Designing an antibody Fv against a bacterial plasmid stabilization protein

The target is a bacterial plasmid stabilization protein: MKILFSKKAEKYLASLPPRIALHILDRIQKIPEGDIKPLSGRKGEYRLRMGKYRVLFFIEKEDIYVVKIDTRGDIYKH

The starting Fv, numbered sequentially along each chain: VH: QVQLQQPGSELVRPGASVKLSCKASGYNFTNYVIHWVKQRPGQGLEWIGNIRPRFGSTNYNEKFKRKATLTVDTSSNTAYMELSSLTSEDSAVYFCTVLSSDYWGQGTSVTVSS VL: DVVMTQTPLSLPVSLGDQASISCRSSQSLLDEFGINRLHWYLQKPGQSPKLLIYKASNRESGVPDRFSGSGSGTDFTLKISRVEAEDLGVYFCSQSYDLPYTFGGGTKLEIK

Folding the sequences together gives this model.
């Protein structure tokens, strides 16, 4: 099993405090465990929720493709 | 060894329904999406839809969303596709497949006899 | 829907010939991971499709190295360097970029 990150997801992880980034990475490694729901739409994607964070991903050939990571409600926007 | 077992053929009447089975073995059934593909004689492949056994969630090709219903039984590791209101255009071979890992059933040949 | 256009529809060859099959998509298949979501299958009579090439250029396990895939974005090519009798059948390209997944119309590789 490999975990691949989009450029957008990598950039977001790099912007987080290291402790939080590692916690998110730990949860991603445990997929399909966790608070996971399928998303409607053309891409066949899932959402992993962990606290205020949301991880958008899909699975192909047992590999996990992380498309986007953000916060629910976008607490850091003004 | 991974297997997707499908019945070889089904003969059905126009206007009836048929429920095709796809029994999986040799892998963790709930971890992989099951896809269904139609092939009419001398024609290409058409993607019908898929189902995620863990969630029971489905995606359908718009062309088939009034024709096909996808379900799973995780206790028996079996996926099902029900085809309704059968016509001669539904006569085809129907495959179940785990596309991501290239596991294919051998296909069920459905014949709608007028 | 992503339209997949395959050429030629029929490809007569002699054994030992090089064969080349083209697949063009109506939109780019290059995703945000830098991966082309284009795959090649061979279907022999009475059999299910078998994967030859995935993600444009990767040979599936057990596929001979005389098969190669190339291309990016919208234009893709499958090449067979020396056709053998076991290579005869119908070749399909497919895309897994967007739902619904779609297939090319097929190329029948057959003896001249």
């Amino acid at each position: 099993m490999k975990i691949l990150f989009s450029k957008k997801a990598e950039k977001y992880l790099a912007s987080l405090p290291p402790r939080i980034a590692l916690h998110i990475l730990d949860r991603i490694q445990k997929i399909p465990e966790g608070d996971i729901k399928p998303l409607s739409g053309r891409k066949g994607e899932y959402r992993l929720r962990m606290g205020k964070y949301r991880v958008l991903f899909f699975i192909e050939k047992e590999d996990i493709y992380v498309v986007k990571i953000d916060t629910r409600g976008d607490i850091y926007k003004h | 060894q991974v297997q997707l077992q499908q019945p070889g053929s089904e003969l059905v009447r126009p206007g009836a329904s048929v429920k095709l089975s796809c029994k999986a073995s040799g892998y963790n059934f709930t971890n992989y999406v099951i896809h269904w593909v139609k092939q009419r004689p001398g024609q290409g492949l058409e993607w019908i839809g898929n189902i995620r056994p863990r969630f029971g969630s489905t995606n359908y090709n718009e062309k088939f969303k009034r024709k096909a219903t996808l379900t799973v039984d995780t206790s028996s590791n079996t996926a099902y596709m029900e085809l309704s209101s059968l016509t001669s255009e539904d006569s085809a071979v129907y495959f179940c497949t785990v596309l991501s890992s290239d596991y294919w059933g051998q296909g069920t040949s459905v014949t709608v006899s007028s | 829907d992503v339209v997949m256009t395959q050429t030629p529809l029929s490809l007569p060859v002699s054994l030992g010939d090089q064969a080349s099959i083209s697949c063009r998509s109506s939109q780019s298949l290059l995703d945000e991971f830098g991966i082309n979501r284009l795959h090649w299958y061979l279907q022999k009579p009475g059999q299910s499709p078998k994967l030859l090439i995935y993600k444009a250029s990767n040979r599936e396990s057990g596929v001979p190295d005389r098969f190669s895939g190339s291309g990016s974005g919208t234009d893709f090519t499958l090449k067979i360097s020396r056709v053998e009798a076991e290579d005869l059948g119908v070749y399909f390209c497919s895309q897994s970029y967007d739902l619904p997944y779609t297939f090319g119309g097929g190329t029948k590789l057959e003896i001249k």

All structures and binding effects here are computed estimates, which only experiments could confirm.

1. The first mutant, VH R52Y/VL Y97L, is predicted to diminish binding sharply relative to the starting design. VH Arg52, in CDR-H2, lies against target Tyr46 and hydrogen-bonds to it and to the Gly44 backbone, while VL Tyr97, in CDR-L3, only grazes target Lys43. The mutant cannot be placed reliably on the target. Losing the arginine seems the likelier cause, though neither replacement is isolated. The starting design remains the current lead.

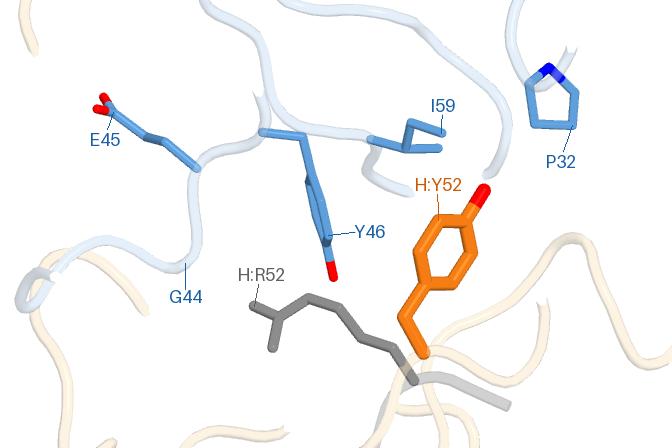
VH R52Y near target Pro32, Gly44, Tyr46 and Ile59, with the old side chain gray, the new one orange and target residues blue. In every panel, a dashed line is a polar contact in that particular model; some don't hold up in repeat predictions, and the text doesn't count them.

2. With VL D98V/L99S, in CDR-L3, computed binding is about unchanged. VL Val98 gives up the aspartate's salt bridge to target Arg42 and rests against Lys43. VL Ser99 loses the leucine's contact with target Lys43, but keeps the backbone-to-backbone hydrogen bond with Arg42 and adds further backbone bonding to that residue. Gains and losses may cancel, and neither replacement is kept.

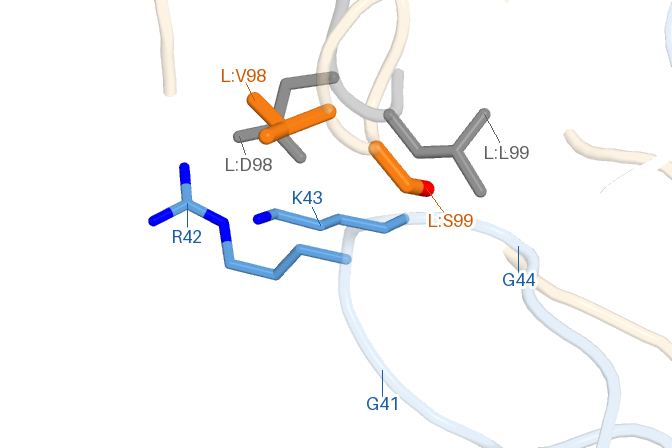
VL D98V/L99S beside target Gly41, Arg42, Lys43 and Gly44.

3. VH Y32Q/VL L99F is predicted to boost binding. In CDR-H1, VH Gln32 loses the tyrosine's hydrogen bond and packing with target Glu62. VL Phe99, however, extends the leucine's reach along the target loop from Arg42 and Lys43 to Gly44, with added backbone bonding to Arg42. Target Lys43 also gains a salt bridge to VL Asp98 and a hydrogen bond to the VL Tyr97 backbone. A closer fit to this loop plausibly outweighs the loss, and both replacements enter the current lead.

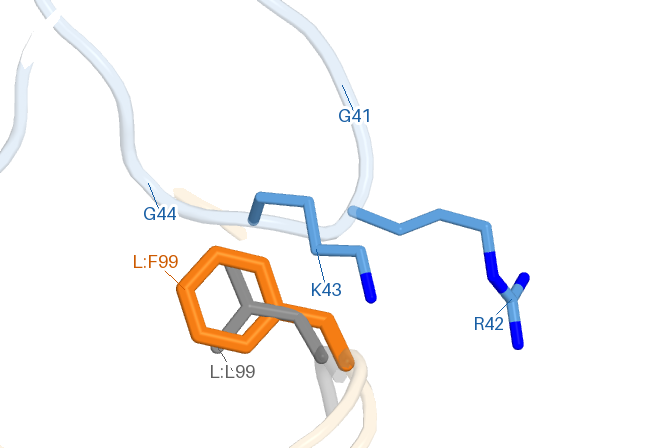
VL L99F beside the target loop from Gly41 to Gly44.

4. VH R52L alone makes the modelled interaction much weaker. The arginine contacts target Pro38, Gly44 and Tyr46, donating hydrogen bonds to the Gly44 backbone and Tyr46 that a leucine side chain cannot supply. No dependable binding mode emerges, suggesting that the current lead, which stays in place, relies on this long polar side chain.

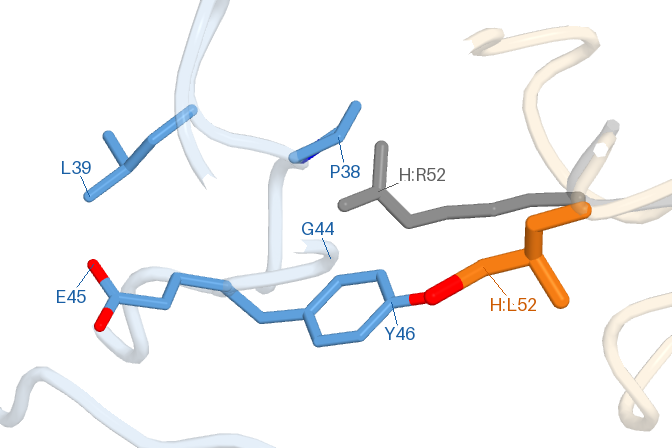
VH R52L among target Pro38, Gly44, Glu45 and Tyr46.

5. For VH R52L/VL E32K, the predicted effect is strongly negative. Besides removing the same arginine, this mutant reverses the charge of a CDR-L1 residue that lies against target Ser6, and the complex becomes uncertain. Since VH R52L is already so costly alone, we learn little about the lysine. Both are dropped.

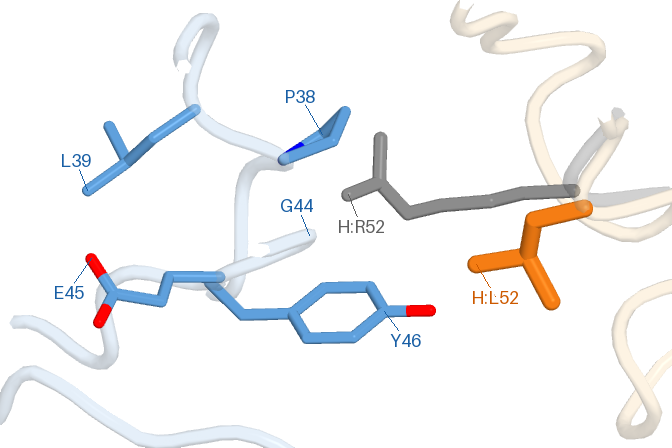
VH R52L laid onto the earlier design's pose, near target Pro38, Gly44 and Tyr46.

6. Computed binding goes far down with VL E32T/R37Y, both in CDR-L1. In the current lead, VL Glu32 touches target Ser6, while VL Arg37 rests on target Phe58 and forms a salt bridge with Glu60. Tyrosine cannot supply that positive charge, which may be why the mutant finds no convincing orientation, although the threonine could also contribute. Neither is retained.

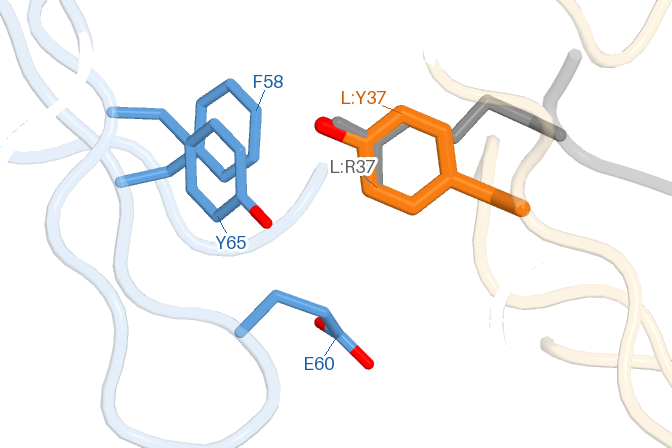
VL R37Y facing target Phe58, Glu60 and Tyr65.

7. With VL D98E, the modelled interaction gets much stronger. The aspartate forms salt bridges with target Arg42 and Lys43; glutamate keeps only the Arg42 bridge but now lies against both residues. Nearby, VL Tyr97 trades its backbone hydrogen bond to target Lys43 for packing. This replacement stands alone and so earns the credit: its extra methylene probably lets it settle against the basic loop without sacrificing charge. It joins the current lead.

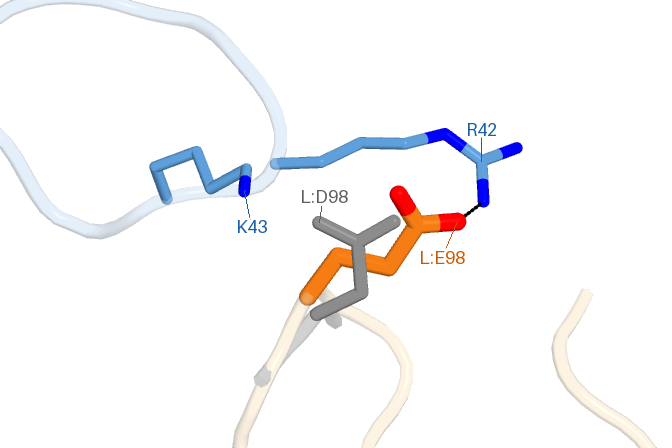
VL D98E with target Arg42 and Lys43.

8. VH R52V/VL F99Y is predicted to diminish binding. At this stage VH Arg52 lies against target Gly44 and Tyr46, whereas the short valine scarcely reaches Tyr46. VL Tyr99 preserves the backbone-to-backbone bond with target Arg42, but loses the additional bonding there and the Lys43 contact. Either loss could matter, and a new contact between VH Asn31 and target Glu62 apparently does not compensate. The current lead stands.

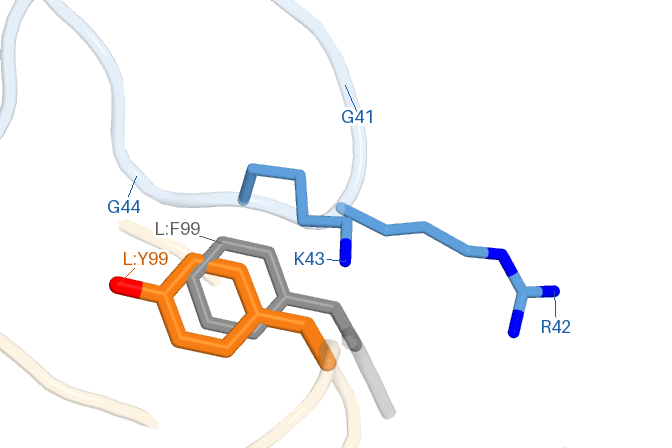
VL F99Y next to target Gly41, Arg42, Lys43 and Gly44.

9. For VH N31M/R54I, the predicted effect is positive. In CDR-H1, an asparagine that only brushes target Glu62 becomes a methionine nestled against Pro32 and Ile59. In CDR-H2, isoleucine keeps the arginine's contact with target Pro32. Their neighbours adjust: VH Arg52 reaches target Ile59, VH Phe55 reaches target Pro32, and VH Ser57 hydrogen-bonds to target Tyr46, although VL Lys55 loses its bond to target Tyr65. Nonpolar side chains seem to suit this hydrophobic patch, and the pair is carried forward in the current lead.

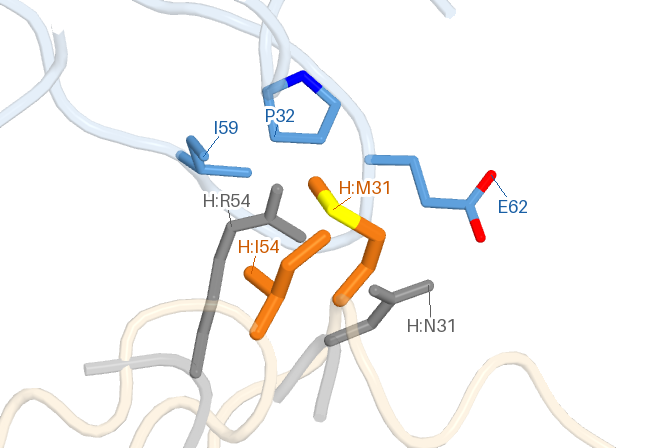
VH N31M/R54I around target Pro32, Ile59 and Glu62.

10. VH S57D/VL F99P sends computed binding steeply down. VH Asp57, in CDR-H2, retains the serine's contact with target Pro38 and its hydrogen bond to Tyr46, while VH Arg52 shifts from target Ile59 to Gly44. VL Pro99 loses the backbone hydrogen bonds to target Arg42 and the contact with Gly44. Proline has no amide hydrogen to donate, making it the likelier culprit, though the aspartate is not tested separately. Both are discarded.

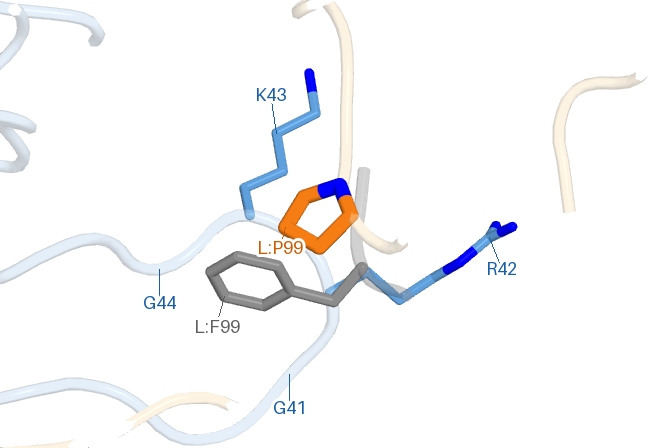
VL F99P alongside target Gly41 through Gly44.

11. The modelled interaction gets far weaker with VH F55Y/VL F33A. VL Phe33, in CDR-L1, sits in a largely hydrophobic site formed by target Leu4, Phe5, Ser6, Phe58, Tyr65, Val66 and Val67, which alanine would leave mostly empty. VH Phe55, in CDR-H2, contacts target Pro32, Ile36 and Tyr46, where an added hydroxyl might also be unwelcome. The mutant yields no trustworthy complex to check these ideas against, and is set aside.

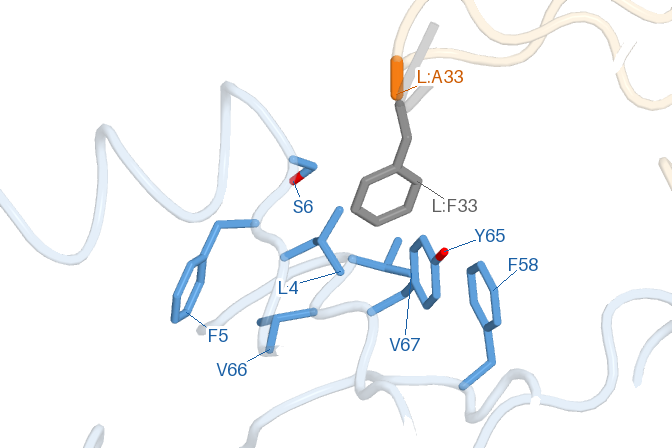
VL F33A laid onto the earlier design's pose, among target Leu4, Phe5, Phe58, Tyr65 and Val67.

12. For VH R52L/VL I35L, the predicted effect is roughly neutral. VH Leu52 still touches target Tyr46 but loses the arginine's hydrogen bonds and its Ile59 contact, while VH Gln32 picks up target Glu62. In CDR-L1, either side chain at VL position 35 merely skims target Tyr65. Compare mutant 4, where VH R52L is very costly: the replacements adopted since may have reduced the reliance on arginine, or VL Leu35 may help in a way the contacts do not show. The current lead is unchanged.

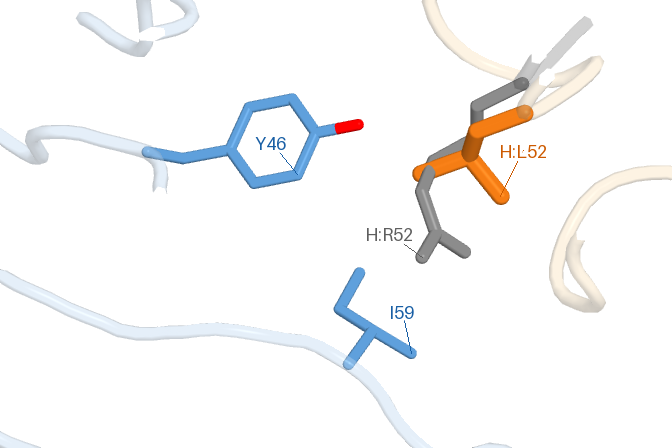
VH R52L with target Tyr46 and Ile59.

13. VH N28T/M31N, in CDR-H1, leaves computed binding about level. VH Thr28 loses a marginal contact with target Glu62, while the restored VH Asn31 exchanges packing against target Pro32 and Ile59 for contact and a hydrogen bond with Glu62. Position 31 thus appears to have both a polar and a nonpolar option, so we should not credit methionine alone for mutant 9. The current lead keeps VH Asn28 and Met31.

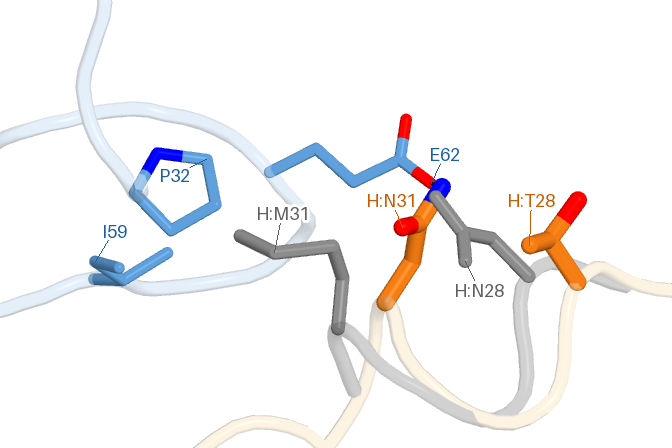
VH N28T/M31N near target Pro32, Ile59 and Glu62.

14. VH S100N/VL R37V is predicted to diminish binding greatly. VH Ser100, in CDR-H3, lies against target Lys61, where asparagine may be too large. Valine at VL position 37 cannot form the salt bridge to target Glu60 and would probably fall short of Phe58. The mutant has no well-defined placement and is dropped. As in mutant 6, this points toward VL Arg37 without isolating it.

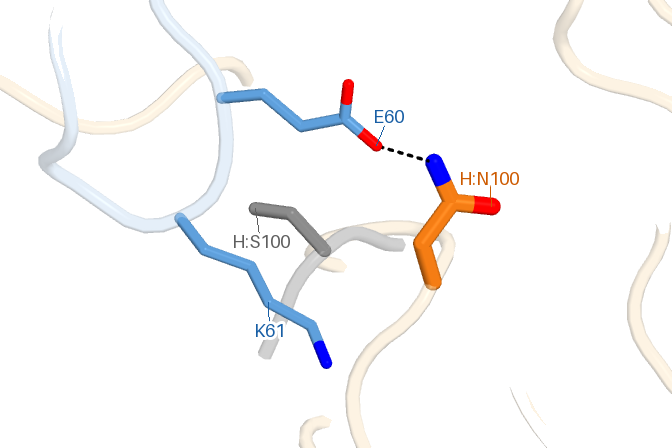
VH S100N beside target Glu60 and Lys61.

15. With VL G34D, the modelled interaction stays much the same. This CDR-L1 glycine makes no consistent target contact, and the aspartate only grazes target Lys7, while VL Glu32 gains a contact with target Val67. Opposite charges that scarcely meet presumably offer little, and the replacement is not adopted.

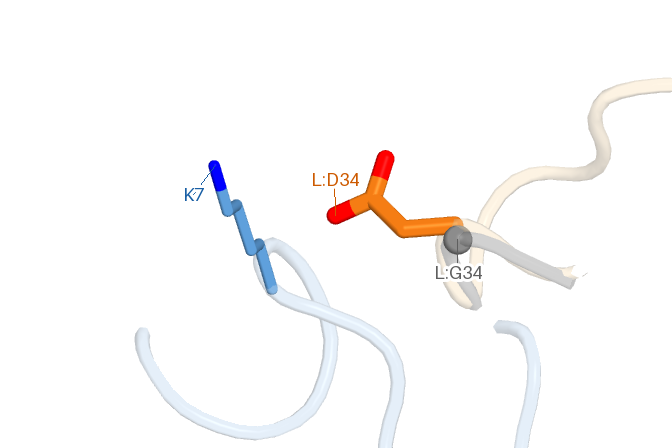
VL G34D near target Lys7.

16. The predicted effect of VH R52G/VL F99I is strongly negative. Glycine removes the hydrogen bonds and nearly all the packing that VH Arg52 makes with target Tyr46 and Ile59. VL Ile99 keeps the backbone-to-backbone bond with target Arg42 but no longer covers Lys43 or Gly44. New contacts from VH Gln32 to target Glu62 and VL Lys55 to target Tyr65 apparently cannot offset thinning both sites, so the current lead stays.

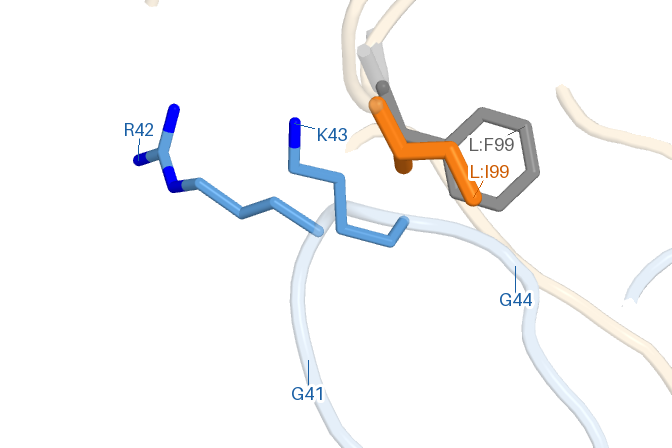
VL F99I by target Gly41, Arg42, Lys43 and Gly44.

17. With VL E32V, computed binding goes down sharply. In the current lead, VL Glu32 lies near target Glu45, so removing a like charge might have been expected to help. Instead, the mutant cannot be positioned with any certainty. The contacts do not explain this result, and the glutamate remains.

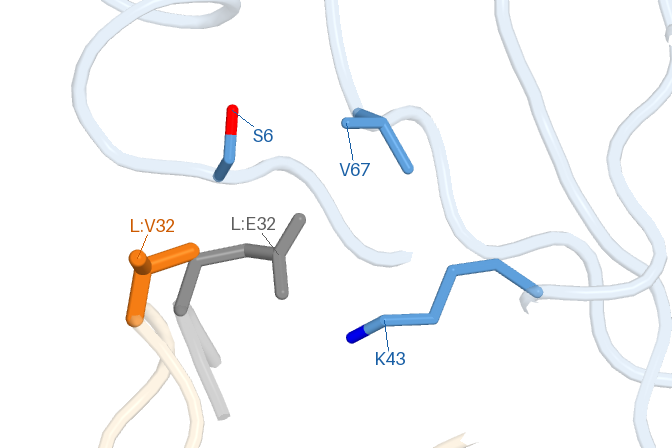
VL E32V laid onto the earlier design's pose, with target Ser6, Lys43 and Val67.

18. VH F55H/VL P100G makes the modelled interaction much weaker. The more polar VH His55 touches target Pro38 in place of Pro32, Ile36 and Tyr46. VH Arg52 loses its hydrogen bonds, and VH Met31 gains contacts with target Tyr46 and Phe57, suggesting that the heavy chain shifts. VL position 100 hardly meets target Arg42 before or after, though glycine could loosen CDR-L3. Neither replacement is kept.

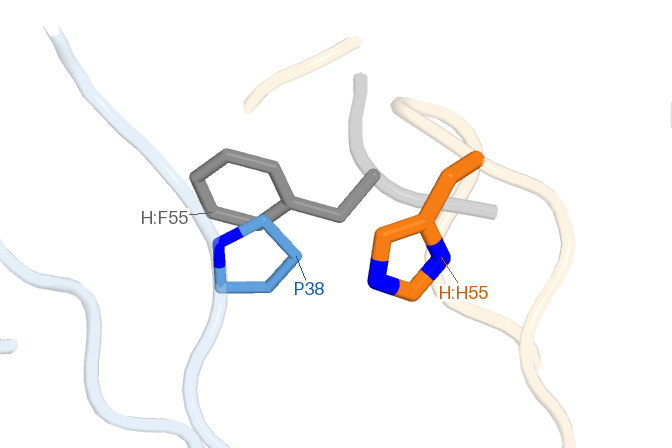
VH F55H near target Pro38, with the old binder laid onto the new pose.

The best design overall is mutant 9, which carries VH N31M/Y32Q/R54I and VL D98E/L99F and is predicted to bind far better than the start: VH: QVQLQQPGSELVRPGASVKLSCKASGYNFTMQVIHWVKQRPGQGLEWIGNIRPIFGSTNYNEKFKRKATLTVDTSSNTAYMELSSLTSEDSAVYFCTVLSSDYWGQGTSVTVSS VL: DVVMTQTPLSLPVSLGDQASISCRSSQSLLDEFGINRLHWYLQKPGQSPKLLIYKASNRESGVPDRFSGSGSGTDFTLKISRVEAEDLGVYFCSQSYEFPYTFGGGTKLEIK

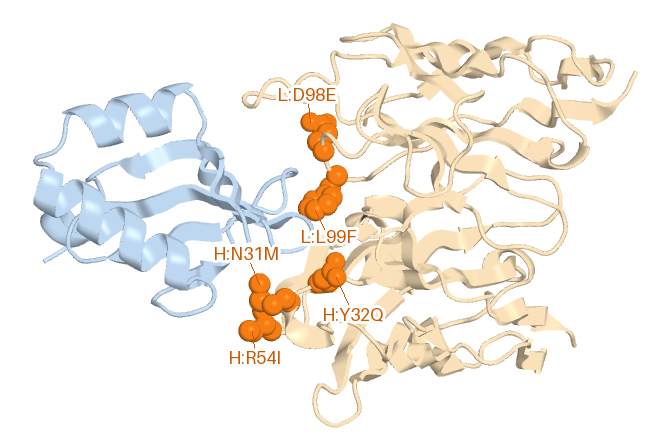
The final complex, with the target pale blue, the binder pale orange and side chains that differ from the start as orange spheres.

So what does this target want? At its basic Arg42 to Gly44 loop, the predictions favor glutamate over aspartate at VL position 98, the clearest single gain. Next door, at VL position 99, they favor designs with a phenylalanine that covers the loop and a backbone free to hydrogen-bond. On the target's strands, they favor keeping the aromatic VL Phe33 in its hydrophobic site and the positive VL Arg37 at target Glu60, though both lessons come from paired replacements. VL Lys55 also bridges to that glutamate but is never varied.

Around target Pro32, Ile36 and Ile59, the predictions favor nonpolar VH Met31, Ile54 and Phe55, with asparagine apparently tolerated at VH position 31. Arginine is the safest choice at VH position 52, facing target Tyr46, and leucine is tolerated only in a later background alongside VL I35L. The predictions argue against valine at VL position 32 and, less directly, against proline at VL position 99, a small side chain at VL position 33, a neutral one at VL position 37 and a more polar ring at VH position 55.